# Side-chain changes in a minibinder for fluorescence recovery protein

A tryptophan marks one end of a long, mostly helical site on bacterial fluorescence recovery protein. From there, a strip of aliphatic side chains bordered by charges runs toward a loop rich in tyrosine. The binder is a 75-residue miniprotein that lays two helices along this surface. None of these binders has been made or assayed, and all structures and binding effects are predictions.

Target sequence: MADLRWSHSEKEVARAAFDAALSRELAAIRKESVAMLERSATSVEVWQVHDFLSEKRDEVDRKYDYRYSVLISVFGRLLHEGWLNETDLTGISPEKLQLIQRSAAAWEKVDA

Starting binder: DDDDDEDDDRDRAELRRFIRFLEIFAEILELLILIALENPGDPEINRLIGAVAKEFREFRKEYRRFRREIEEDDD

Here is the predicted structure of the unmutated complex.
């Protein structure tokens, strides 16, 4: 009896959680880009920043899909990758939390 | 809730993603310019600035197109 509808309060939690995860991931991308620039000793190493940013932009564009029909999977991936904490999801129903956690476990198998 | 909520939430999330990436590209360009000033005459840094700036301009054009498409109302 899983109810995949999102209540108004659950939508508020979902928006905040999605936003927090995106902010954390983008901060990490920024931090690594700056670190790559600081440690670059040659022009070839500096070009690695361009490749890194291009790859990360493509990844984030595909990964951050705000549709309620796929949010369980999105949050599962973000939880697995560490951009989302379970505490960010406080207020989401236990049924949805369980599905998100199972989705995160499935990602662990893909990465193995 | 309603289908209107989902469309609005999706559009706002995508706009937010566009804006945040534009901010990252702009910050990286600013840092590259500072590096170029500290290393005058390094042509590879200038070429990289050009490549990143080109990606920024193309992404900004996509953002403007997307914003226009979801903002039908006019004041």
């Amino acid at each position: 009896m899983a109810d995949l509808r999102w209540s108004h309060s659950e939508k508020e939690v979902a928006r905040a959680a999605f936003d927090a995860a995106l902010s954390r991931e983008l901060a990490a991308i920024r931090k690594e880009s700056v670190a790559m620039l600081e440690r670059s000793a040659t022009s070839v190493e500096v070009w690695q920043v361009h490749d890194f940013l291009s790859e990360k932009r493509d990844e984030v564009d595909r990964k951050y899909d705000y549709r309620y029909s796929v949010l369980i999977s999105v949050f599962g991936r973000l939880l697995h990758e560490g951009w989302l904490n379970e505490t960010d999801l406080t207020g989401i129903s236990p049924e949805k939390l369980q599905l998100i956690q199972r989705s995160a476990a499935a990602w662990e198998k893909v990465d193995a | 809730d309603d289908d209107d909520d989902e469309d609005d939430d999706r559009d706002r999330a995508e706009l937010r993603r566009f804006i945040r990436f534009l901010e990252i590209f702009a910050e990286i360009l600013e840092l590259l310019i500072l590096i170029a000033l500290e290393n005058p005459g390094d042509p590879e840094i200038n070429r990289l600035i050009g490549a990143v700036a080109k990606e920024f301009r193309e992404f900004r054009k996509e953002y403007r197109r997307f914003r226009r498409e979801i903002e039908e109302d006019d004041d």

Each variant is built from and compared with the template, the best design so far, beginning with the starting binder. Residues belong to the binder unless identified as the target's.

## Leu6, Trp13 and Ser17

With leucine in place of Glu6, tryptophan in place of Ala13 and serine in place of Arg17, the modelled interface deteriorates. In the template's first helix, Glu6 meets target Arg67 and Tyr68, Ala13 fits against target Phe18 and Tyr66, and Arg17 forms a salt bridge with target Asp61. The variant has no reliable placement. Crowding by tryptophan or loss of the bridge could be responsible, and the template is unchanged.

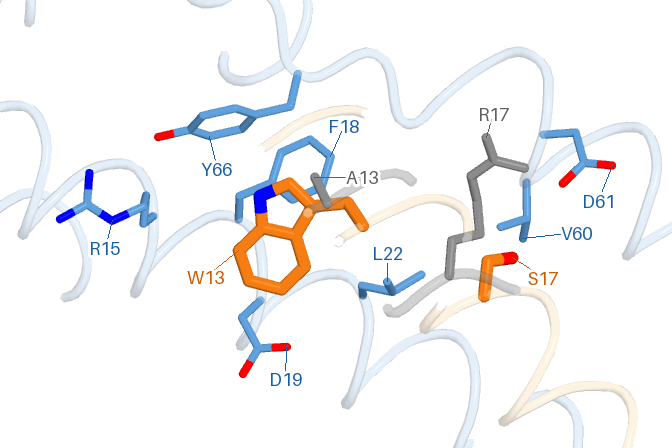
Tryptophan in place of Ala13 and serine in place of Arg17 near target Phe18, Asp61 and Tyr66, with old side chains gray, new ones orange and target residues blue. These views use one predicted model apiece and draw its polar contacts as dashes; the text counts only contacts that most of the models share.

## Asn1

Asparagine in place of Asp1 is predicted to be harmless, though no help. Neither residue makes lasting contact with the target from this terminal position, and aspartate stays.

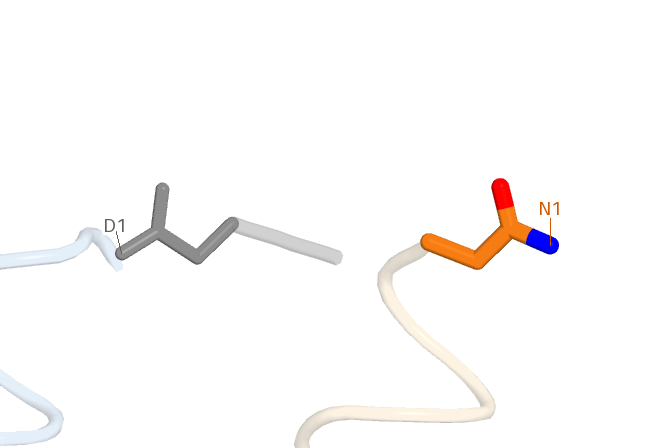
Asparagine in place of Asp1, with the old binder overlaid on the new pose and no target residue near enough to draw.

## Gln16

Glutamine in place of Arg16 leaves predicted binding about the same. Arginine forms a salt bridge with target Asp19, whereas glutamine only brushes target Leu22. The bridge therefore seems dispensable, perhaps because water competes for these charges. The template retains arginine.

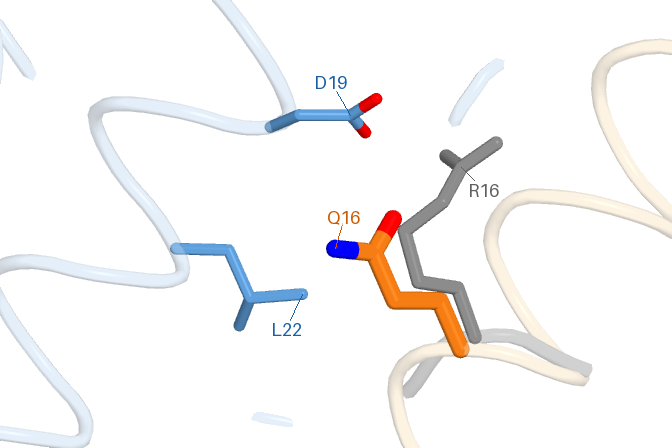
Glutamine in place of Arg16, beside target Asp19 and Leu22.

## Gln10, Gln27 and Trp47

Glutamine in place of both Arg10 and Glu27, with tryptophan in place of Arg47, gives a predicted loss. In the template, Arg10 lies against target Tyr66 and Arg67, Glu27 pairs with target Arg30, and Arg47 in the second helix rests on target Trp47. Removing the ion pair or a possible cation–aromatic interaction may matter, but the variant's pose is too uncertain to tell. It is set aside.

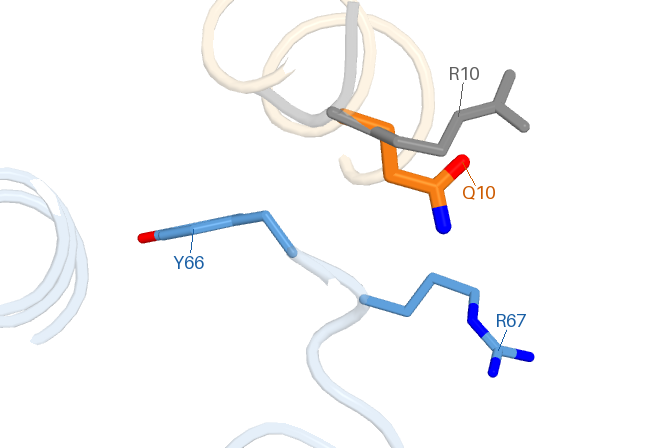
Glutamine in place of Arg10, beside target Tyr66 and Arg67.

## Val1

Valine in place of Asp1 makes little difference to the modelled interface. Like asparagine, it finds no steady partner on the target, suggesting that the chemistry here hardly matters. Aspartate again remains.

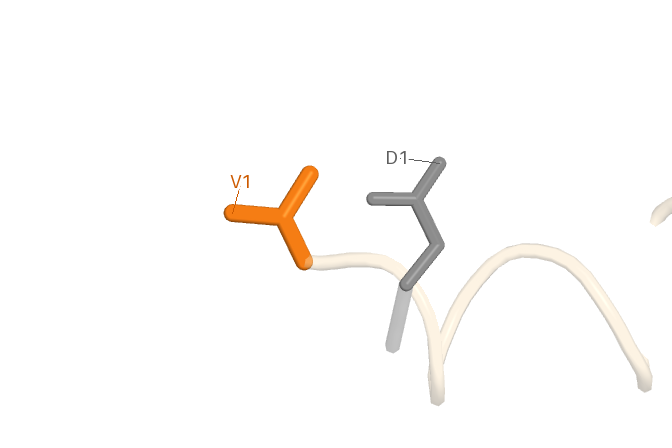
Valine in place of Asp1, with the old binder superposed on the new pose and no target residue within drawing range.

## Phe28

Phenylalanine in place of Ile28 is predicted to improve binding. From the first helix, isoleucine touches target Ser33, Leu37 and Leu53. The ring keeps both leucines and trades the serine for target Val49 and His50, probably filling this largely hydrophobic patch more completely. Elsewhere, Ile45 gains contact with target Ser43 and Val46, while Glu55 loses a hydrogen bond to target Ser54. This variant becomes the template.

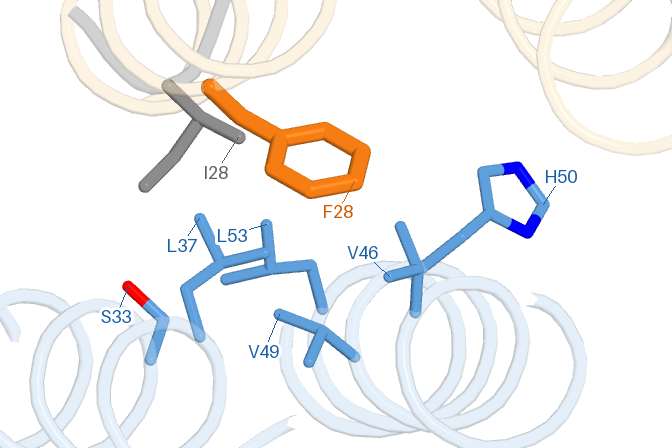
Phenylalanine in place of Ile28, among target Ser33, Leu37, Val49, His50 and Leu53.

## Leu6, Val10 and Tyr48

Leucine in place of Glu6, valine in place of Arg10 and tyrosine in place of Leu48 bring a large predicted loss. The template's Glu6 and Arg10 meet target Tyr68 and Arg67, respectively, while Leu48 nestles among target Val46, Trp47 and His50. Tyrosine may be too bulky for that space, but with no dependable pose and simultaneous changes, the cause is unresolved. None is kept.

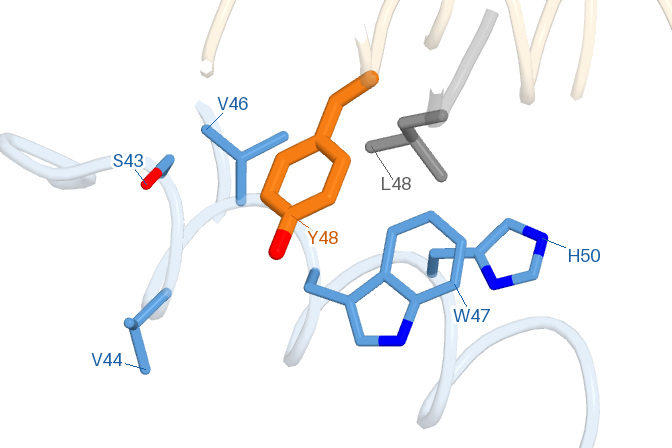
Tyrosine in place of Leu48, near target Val46, Trp47 and His50.

## Glu16

Glutamate in place of Arg16 is predicted to be harmful. The salt bridge to target Asp19 disappears, leaving only a glancing contact with target Leu22. Since neutral glutamine loses the same bridge without evident cost, the likely problem is a negative charge near that aspartate. The template stands.

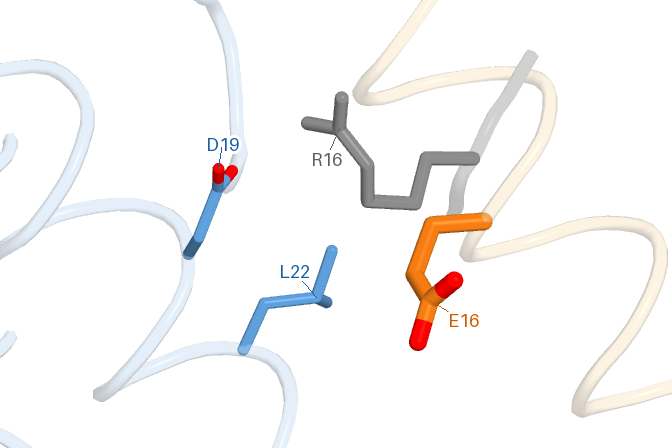
Glutamate in place of Arg16, beside target Asp19 and Leu22.

## Met13, Lys16 and Gly31

With methionine in place of Ala13, lysine in place of Arg16 and glycine in place of Leu31, the modelled interface improves greatly. Methionine keeps alanine's contacts with target Phe18 and Tyr66 and extends to target Arg15. Lysine preserves the salt bridge to target Asp19, which Arg20 now also engages. Glycine gives up most of leucine's contact with target Leu37. Methionine's flexible, nonpolar chain plausibly suits its aromatic neighbours, but no change can be credited separately. All three enter the template.

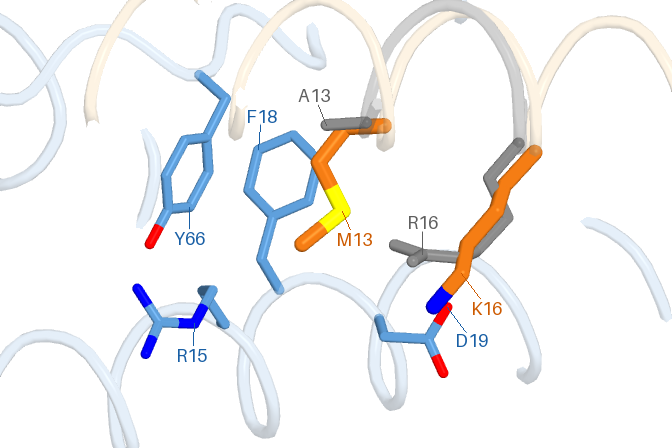
Methionine in place of Ala13 and lysine in place of Arg16, with target Arg15, Phe18, Asp19 and Tyr66.

## Thr2, Pro17 and Leu28

Threonine in place of Asp2, proline in place of Arg17 and leucine in place of Phe28 are predicted to impair binding severely. The changes remove the charges that pair with target Lys11 and Asp61, along with the ring covering target Val49 and His50. Proline may also distort the first helix, since it lacks a backbone amide hydrogen. No trustworthy pose emerges, and the variant is dropped.

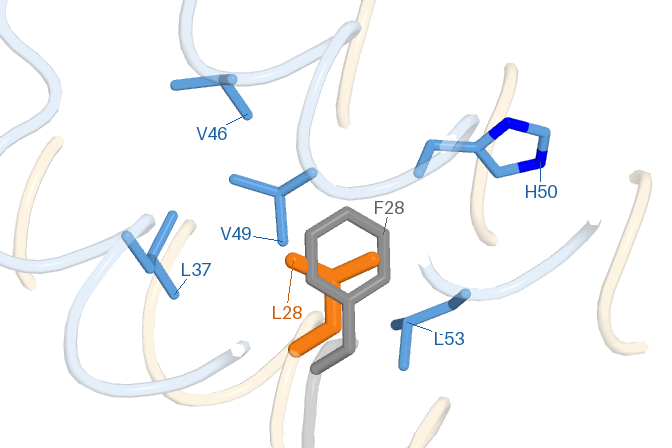
Leucine in place of Phe28, among target Leu37, Val49, His50 and Leu53.

## Trp9, Pro13 and Met21

Given tryptophan in place of Asp9, proline in place of Met13 and methionine in place of Phe21, the modelled interface deteriorates sharply. Aspartate's salt bridge to target Arg15 and hydrogen bond to target Tyr68 vanish, and tryptophan finds no stable contact. Proline still touches target Phe18 and Tyr66 but may strain the helix. Where phenylalanine spans target Leu26, Lys56, Arg57 and Val60, methionine reaches only Arg57. Any of these could contribute, and none is carried forward.

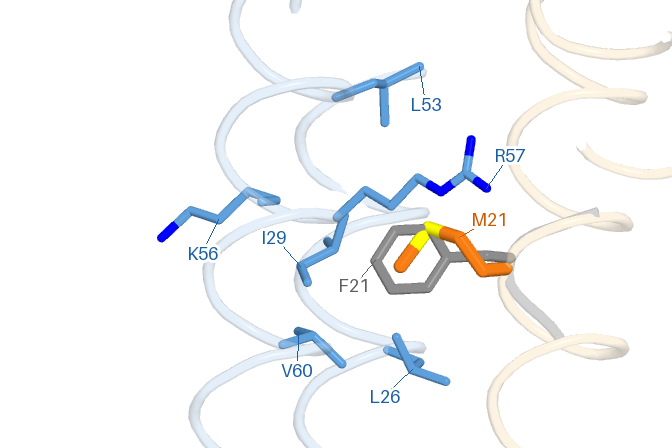
Methionine in place of Phe21, with target Leu26, Lys56, Arg57 and Val60.

## Ser5, Trp13 and Met17

A predicted loss follows from serine in place of Asp5, tryptophan in place of Met13 and methionine in place of Arg17. Position 5 is marginal before and after. Tryptophan adds contacts with target Asp19 and Leu22, but Met17 forfeits arginine's salt bridge to target Asp61 and hydrogen bond to the backbone of target Tyr64. Broader packing may fail to repay those polar interactions, or the indole may itself fit poorly. The template is retained.

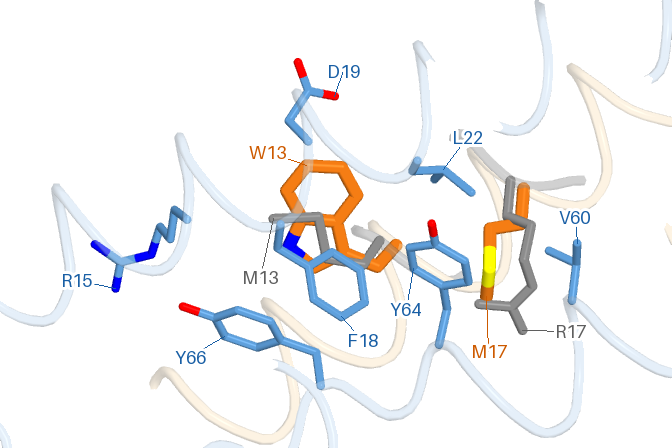
Tryptophan in place of Met13 and methionine in place of Arg17, near target Phe18, Asp19, Leu22, Tyr64 and Tyr66.

## Tyr10

Tyrosine in place of Arg10 is predicted to be neutral. Arginine pairs with target Asp65 but sits close to the like charge of target Arg67. Tyrosine lies against target Tyr66 and Arg67, so new packing and relief from repulsion may offset the lost bridge. Arginine stays.

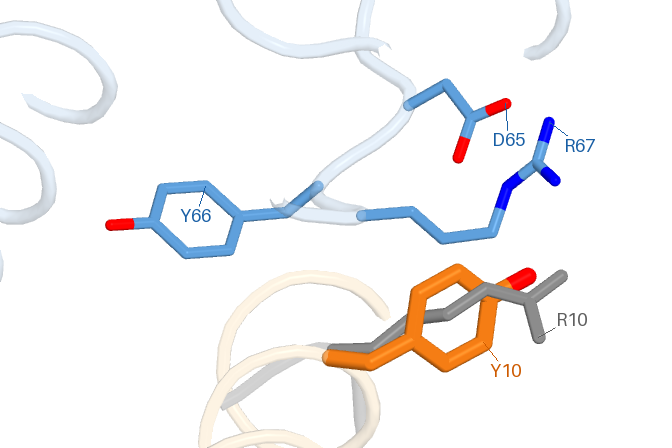
Tyrosine in place of Arg10, beside target Asp65, Tyr66 and Arg67.

## Leu59

Leucine in place of Phe59 is predicted to impair binding. Both side chains touch target Arg57 from the second helix, but only phenylalanine offers an aromatic face to its positive charge, which may explain the difference. Arg20 also loses its bridge to target Asp19, and Phe21 its contact with target Lys56. Phenylalanine is kept.

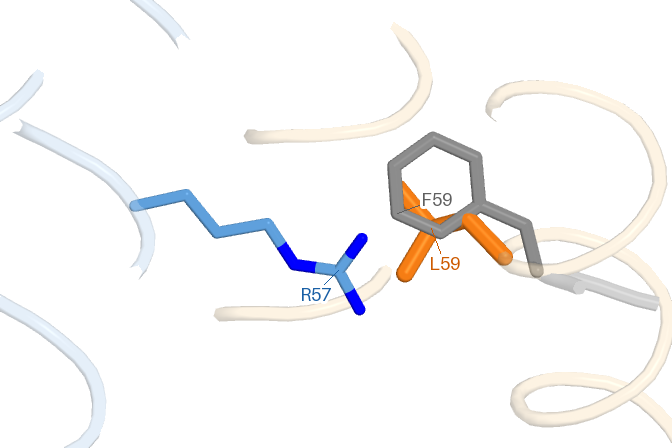
Leucine in place of Phe59, next to target Arg57.

## Asp55

Aspartate in place of Glu55 yields a predicted gain. The shorter side chain in the second helix keeps the hydrogen bond to target His50 but no longer lies against it, and may hold that bond with less loss of freedom. Elsewhere, Met13 reaches target Asp19, Lys16 target Leu22, and Phe28 target Val46, although Arg20 loses its salt bridge. The benefit could thus be partly indirect. This variant is the new template.

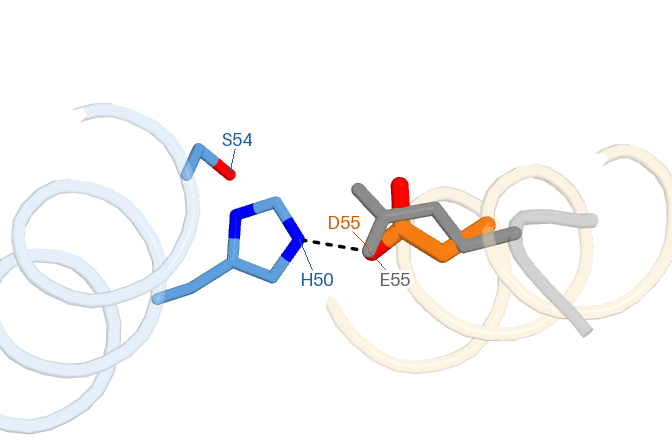
Aspartate in place of Glu55, near target His50 and Ser54.

## Glu9, Gly44 and Ala48

Glutamate in place of Asp9, glycine in place of Glu44 and alanine in place of Leu48 are predicted to be very harmful. Glu9 still touches target Arg15 and Tyr66 but loses both the salt bridge and the hydrogen bond to target Tyr68, suggesting that length matters as well as charge. Gly44 gives up hydrogen bonding to target Trp47. Ala48 still meets that tryptophan but not target Val46 or His50. With both ends of the interface altered, the effects cannot be separated. The template stands.

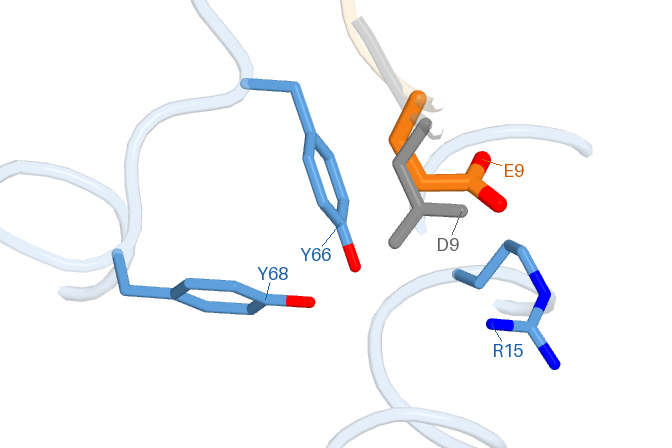
Glutamate in place of Asp9, with target Arg15, Tyr66 and Tyr68.

## Leu59 alongside Asp55

Leucine in place of Phe59, now in the template carrying Asp55, produces a large predicted loss. Contact with target Arg57 again persists, but Lys16 parts from target Leu22, and Phe28 and Ile35 from target Val46. The repeated result suggests that the ring suits the arginine or helps seat the whole binder. Phe59 remains.

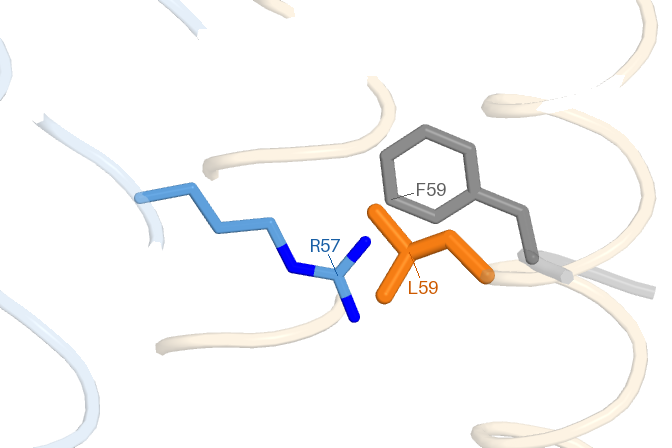
Leucine in place of Phe59 in the Asp55 template, next to target Arg57.

## The final design

The best design carries Met13, Lys16, Phe28, Gly31 and Asp55. Its modelled interface is confidently placed and greatly improved over the start.

Final binder: DDDDDEDDDRDRMELKRFIRFLEIFAEFLEGLILIALENPGDPEINRLIGAVAKDFREFRKEYRRFRREIEEDDD

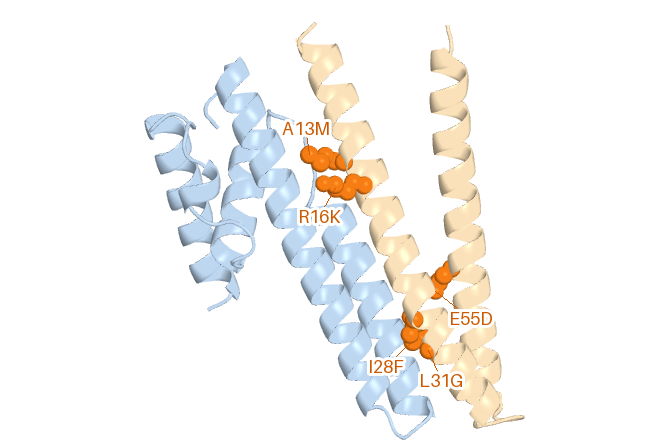
The final complex, with the target pale blue, the binder pale orange and side chains that differ from the start as orange spheres.

## What the target wants from a binder

From single changes, the predictions favor phenylalanine at 28 against the hydrophobic patch around target Val49 and Leu53, an aromatic ring at 59 beside target Arg57, and a short acid at 55 for target His50. Position 16, facing target Asp19, accepts a positive or neutral polar side chain. Position 10 takes arginine or tyrosine, and position 1 appears indifferent.

Combined changes give less certain support to Met13 against target Phe18, Asp9 for target Arg15 and Tyr68, Arg17 for target Asp61, and Phe21 across target Leu26 and Val60. The same holds for Glu44 and Leu48, which meet target Trp47 through hydrogen bonding and nonpolar packing, respectively.

The predictions disfavor an acid at 16 and leucine at 59. More tentatively, they argue against proline within the first helix, tryptophan at 13, and making position 48 much larger or smaller.